Researcher: A phenylalanine sits on one of this site's helices, with two tyrosines just beyond it. The target is a YhgA-like family transposase from Orientia tsutsugamushi, possibly just one domain, and the binder is a nanobody, numbered sequentially.

Target: MIKKLKHDSLAKTIMSDPVAAQEFLEYYLPTDFKSLIDLSQIKVEQESYIEESLKKKYSDIVYKVATKKHGNAFIYILIEAQSTVDYWTALRLWRYTLLLCERHKKEKTKLPLVYNLVIYNGKEVYNAPRNLWIYLQIQ

Starting nanobody: DVQLVESGGGLVQPGGSLRLSCAASESIRSLALLAWYRQGPGEQRELVAVINRRGRTNYADSVKGRFTISRDNAKNMVYLLMSNLRPEDTAVYYCNRLFHGPWGQGTQVTVSS

Modelled complex:
């Protein structure tokens, strides 16, 4: 159990290299989002939203990217140590995304554009609920 | 679409050495992040070593100082040189692009006296 946190630290260390991050994001990001941003000048931010009690299970990375029109966008990556998808991961992802938005909001302007994703150690495919409203549905 | 095929596994005694090979179906020159993973019996797959496009390497603590990842862009090959092997290194070893979903069959390494 404890040794698996070393693998998350290695993944975060690699993705903190802007060249590595650009190559990964150029491959993975959907075309619609890529058309809005300039990945050649991404910047790794030093912020993290993971609670101390959960740093054995999760790590996160924030990228700041220029948009092609004006302003900035962010890419938020949650790295999960386990290869098994947690049902509540989408809720956790959105909680951290909202904290990111709150930190970077400006008075009387729109919220920053944020794209978020999850990386699973050993698997790339995310198959947990991907939006907040699915948790809020009343039966 | 780049396919990566692992080879070079086998049975080796503790303290022995083995070199794994990973052959790519296309040029790897533009691929930034290439990795070796392993999965032991009943364990989750774990990241072992990574090499970037410029040749900078990173290793899991459990193999640091014993394993060496390298890439040969001219031959479209990725290698993992394993030395001072231990029984706990017994696993199926996989080569892949970092965080890429599809997996090959891997190559079995068994360290046993």

Modeller: All the structures and outcomes here are computed, not measured, so real binding may differ.

Researcher: Each round is compared with the best design so far. Is F to H at position 99, in the binder's CDR3, expected to enhance or reduce affinity?

Modeller: Expected to reduce it. F99 lies against the target's A11, M15, F24 and I119, a greasy patch suited to a phenyl ring. With histidine the model finds no reliable placement, so the cause is uncertain.

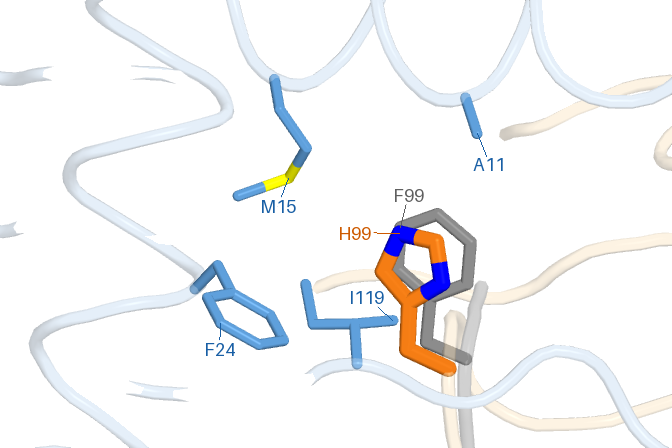
F to H at position 99 near target A11, M15, F24 and I119, with the old side chain gray, the new orange and the target blue. Each close-up shows one of several predicted models, with close polar atoms joined by dashes; some don't hold up in repeat predictions, and the text doesn't count them.

Researcher: Does R to L at position 97, also in CDR3, make the predicted association less stable?

Modeller: No, more stable, and this swap is kept. Both side chains touch target Y27, but leucine does so without a charge. Binder F99 also gains contact with G122 and a backbone hydrogen bond to Y28, suggesting a better-seated loop.

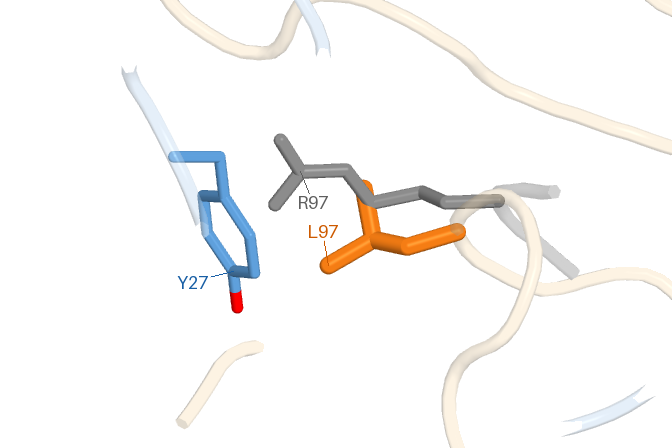
R to L at position 97, beside target Y27.

Researcher: Up, down or flat for R to K at position 53, in CDR2, with F to I at position 99?

Modeller: Predicted binding goes far down. R53 only grazes target E23, whereas F99 reaches from A11 across to V125. The variant cannot be placed with confidence. Losing the ring is the likelier cause, but neither swap is isolated.

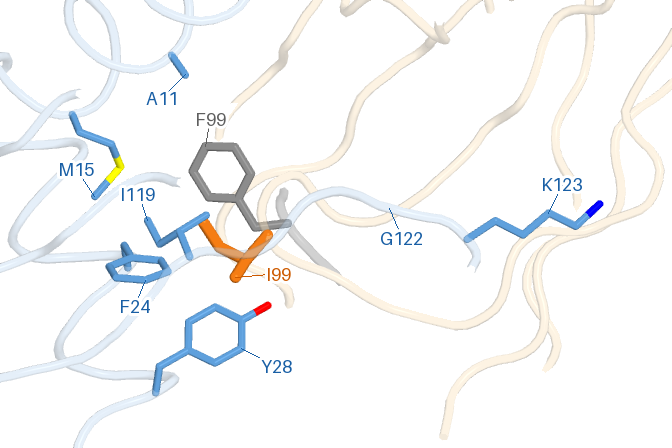
F to I at position 99, with target A11, M15, F24 and I119.

Researcher: Take N to S at position 52 and Y to F at position 59, both in CDR2, with F to N at position 99. Is binding favoured?

Modeller: Neither favoured nor disfavoured, the model suggests. S52 loses the hydrogen bond to target E23, and position 59 still only brushes L10. N99 touches F24, Y28 and I119 and hydrogen-bonds to the backbone of V118 and Y120, perhaps compensating for the lost ring.

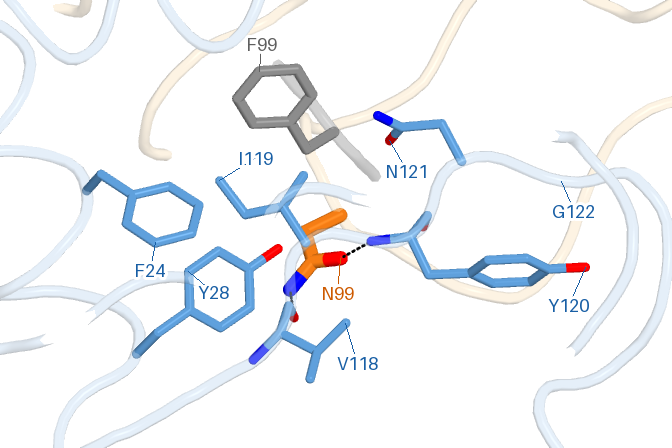
F to N at position 99, with target F24, Y28, V118, I119 and Y120.

Researcher: What is expected for affinity from L to Q at position 98, in CDR3?

Modeller: A large reduction. L98 has a backbone hydrogen bond to target Y28, and glutamine leaves no dependable pose. A polar amide may be unwelcome so near the hydrophobic patch.

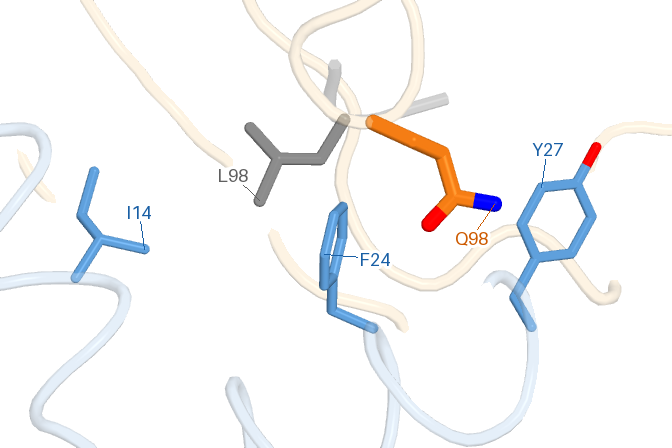
L to Q at position 98, with target I14, F24 and Y27.

Researcher: Do A to G at position 32, in CDR1, and H to G at position 100, in CDR3, destabilise the complex?

Modeller: No, predicted stability is about the same. G32 loosens its contact with target E23. G100 loses a backbone bond with K123 but still hydrogen-bonds to Y28. Binder R53 gains a salt bridge to E26, possibly offsetting the losses.

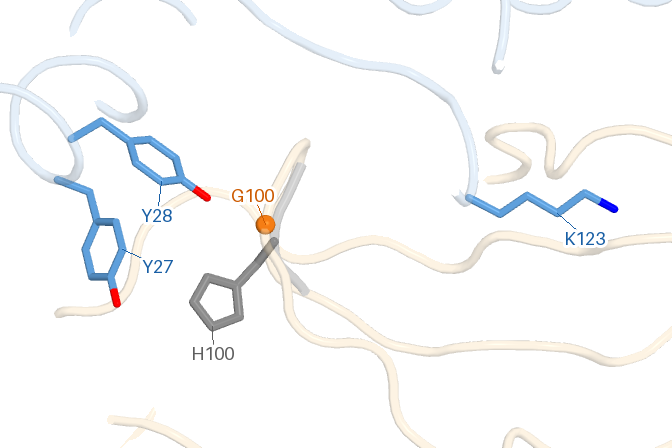
H to G at position 100, with target Y27, Y28 and K123.

Researcher: Which way does binding go with L to Y at position 98 and F to L at position 99?

Modeller: Down, in the prediction. Y98 gains contact with target I14, M15 and F24, but L99 retains only F24 and I119. The new ring may not repay what its neighbour gives up.

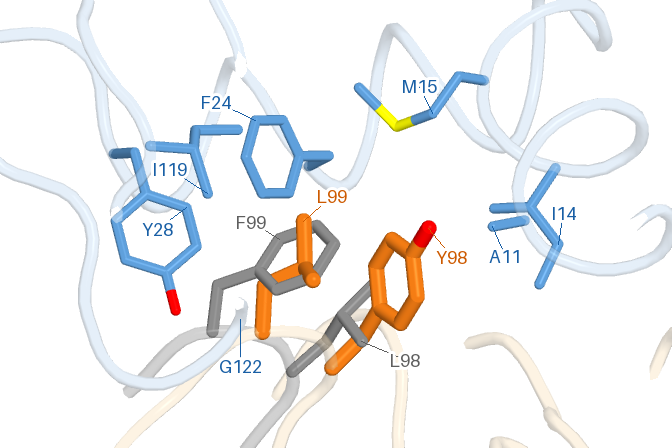
L to Y at position 98 and F to L at position 99, with target I14, M15, F24 and I119.

Researcher: Does L to F at position 98, with G to D at position 101 in CDR3, favour binding?

Modeller: The pair is predicted to disfavour it. F98 reaches target A11, I14, M15 and F24, and D101 hydrogen-bonds to Y120, where glycine merely skimmed E124. However, binder L33 loses F24, and F99 loses M15 and G122. Either swap could be responsible.

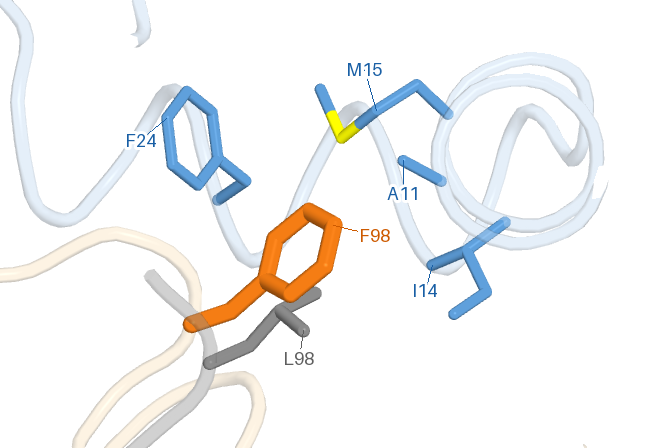
L to F at position 98, with target A11, I14, M15 and F24.

Researcher: Should L to S at position 33, in CDR1, with H to G at position 100, enhance or reduce affinity?

Modeller: They are expected to reduce it. L33 rests against target A20, E23 and F24, and serine trades that for a hydrogen bond to E23. G100 loses the bonds to Y28 and K123.

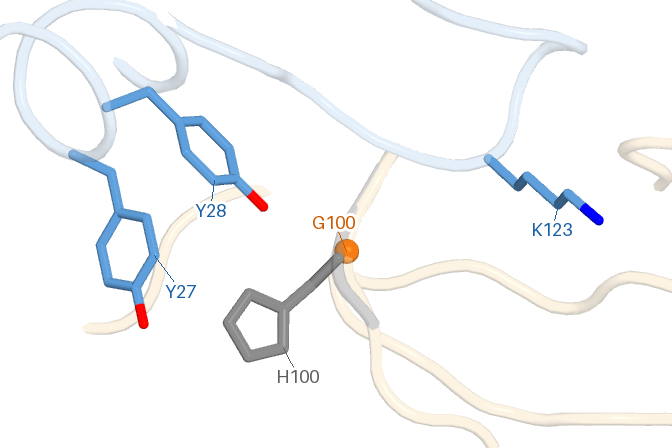
H to G at position 100, beside target Y27, Y28 and K123.

Researcher: Is the association less stable with L to S at position 33 alone?

Modeller: Yes, the model has it less stable, so this swap is enough to do harm. Serine scarcely reaches target E23 and is probably too small and polar to cover A20 and F24.

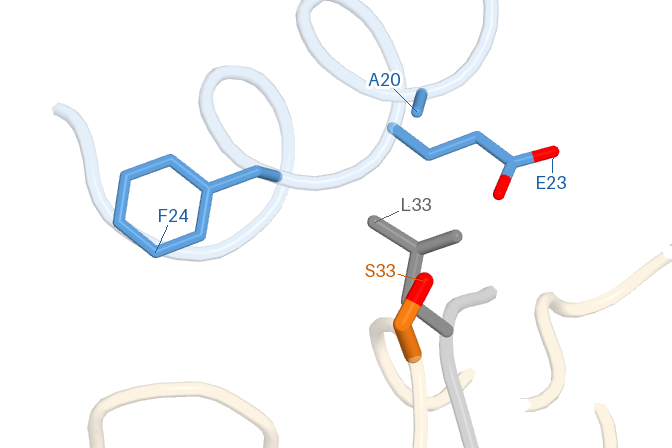
L to S at position 33, with target A20, E23 and F24.

Researcher: Up, down or flat for A to P at position 32 with N to D at position 58, in CDR2?

Modeller: Up, as modelled, and both are kept. P32 touches target Y27 as well as E23, and D58 shifts from I14 to L10. Binder R53 and R54 gain contacts with E23 and V19 respectively, though F99 loses its bond to Y28. Proline may stiffen CDR1 while offering a nonpolar ring, but the credit cannot be divided.

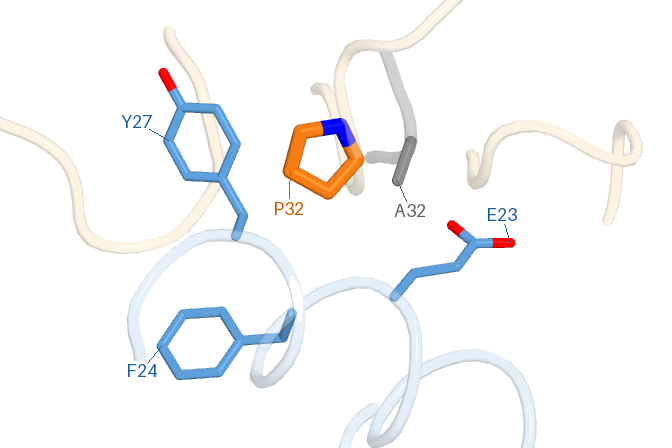
A to P at position 32, with target E23, F24 and Y27.

Researcher: Do D to S at position 58 and Y to L at position 59 favour or disfavour binding?

Modeller: Neither, by the prediction. S58 moves from target L10 to I14, and position 59 stays marginal. Binder R54 and R56 lose some packing, apparently at little cost.

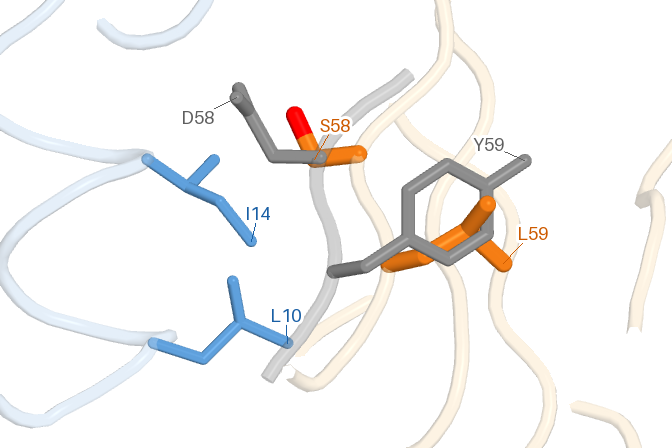
D to S at position 58 and Y to L at position 59, with target L10 and I14.

Researcher: What is expected for affinity from N to T at position 52, L to F at position 98 and H to G at position 100?

Modeller: Enhancement, and all three are kept. The binder shifts, and T52 exchanges a hydrogen bond to target E23 for contact with I14. Where L98 only skimmed the patch, F98 meets A11, I14, M15, F24 and I119, taking over A11 and M15 from F99. G100 lets go of Y28, while framework Y37 and Q44 gain target N121 and S83. F98 also appears in a losing pair, so its setting probably matters.

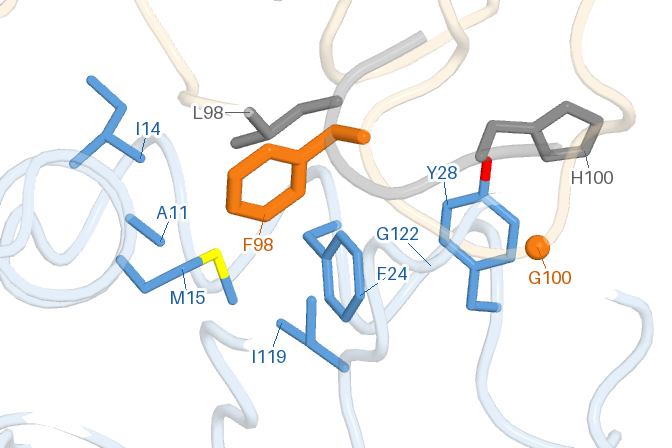
L to F at position 98 and H to G at position 100, with target A11, I14, M15, F24 and Y28.

Researcher: Does L to Y at position 33 make the complex less stable?

Modeller: Yes, much less in the prediction. L33 now only brushes target I14, M15 and F24. Tyrosine contacts A20 and F24 and hydrogen-bonds to A20's backbone, but binder F98 loses F24 and Q44 loses its bond to S83's backbone. The bulkier ring may crowd the interface.

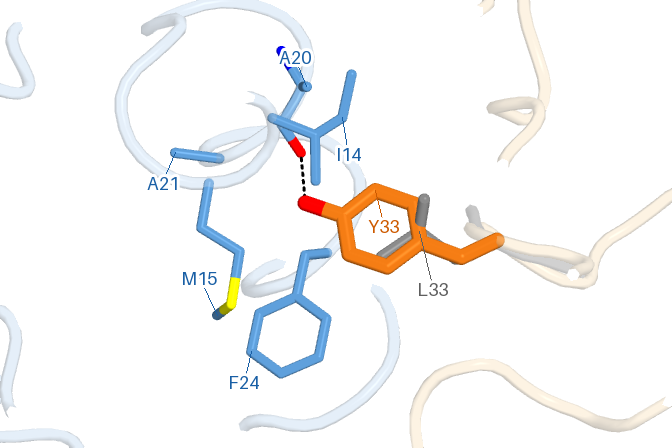
L to Y at position 33, with target I14, M15, A20 and F24.

Researcher: Which way for P to Y at position 32, R to S at position 54 in CDR2, and F to W at position 99?

Modeller: Far down, as computed. Y32 loses target Y28, and S54 gives up V19 and a salt bridge to E23. W99 reaches A11, M15 and I79 but loses Y28. The binder shifts, and V50, T52 and R56 lose contacts along L10 and I14. No single swap can be blamed.

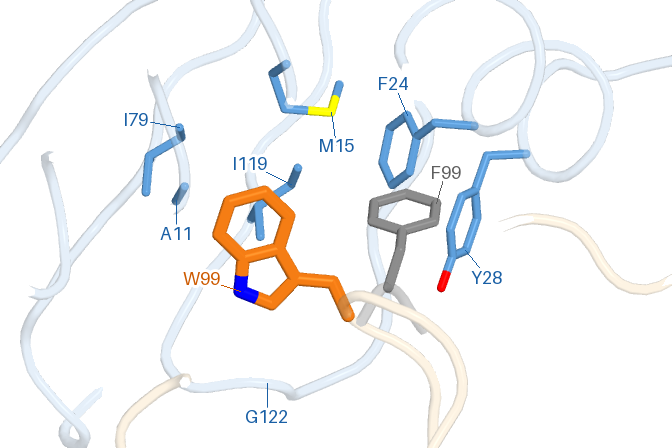
F to W at position 99, with target A11, M15, F24, Y28, I79 and I119.

Researcher: Which design is best overall, and what does this target want?

Modeller: The one carrying P32, T52, D58, L97, F98 and G100. It has a confidently modelled interface and far better predicted binding than the start.

Its sequence: DVQLVESGGGLVQPGGSLRLSCAASESIRSLPLLAWYRQGPGEQRELVAVITRRGRTDYADSVKGRFTISRDNAKNMVYLLMSNLRPEDTAVYYCNLFFGGPWGQGTQVTVSS

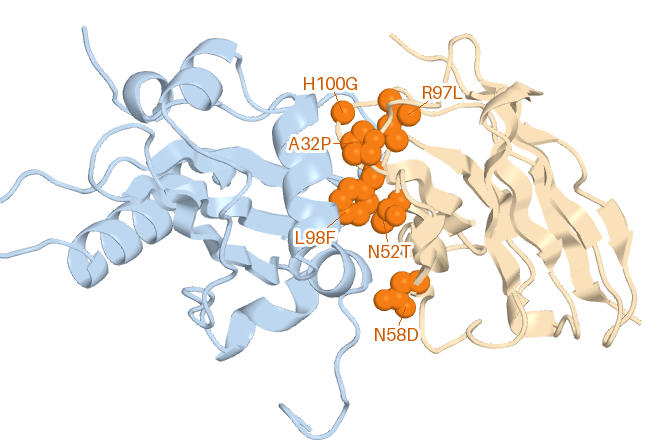
The final complex, with the target pale blue, the binder pale orange and the changed side chains as orange spheres.

Modeller: The predictions favour hydrophobic cover for the target's A11, I14, M15, F24 and I119, here from binder F98 and F99. They prefer leucine to arginine at 97, and a mid-sized nonpolar residue at 33. P32 suits target Y27 and Y28, while L47, V50 and T52 cover L10 and I14. At the acidic rim, binder R53 and R54 pair with E23, and R56 with D17. Polar framework residues Y37 and Q44 hydrogen-bond to N121 and S83.

The predictions argue against glutamine at 98, serine or tyrosine at 33, and histidine at 99. Among replacements for F99, only asparagine breaks even, with backbone hydrogen bonds and two accompanying swaps.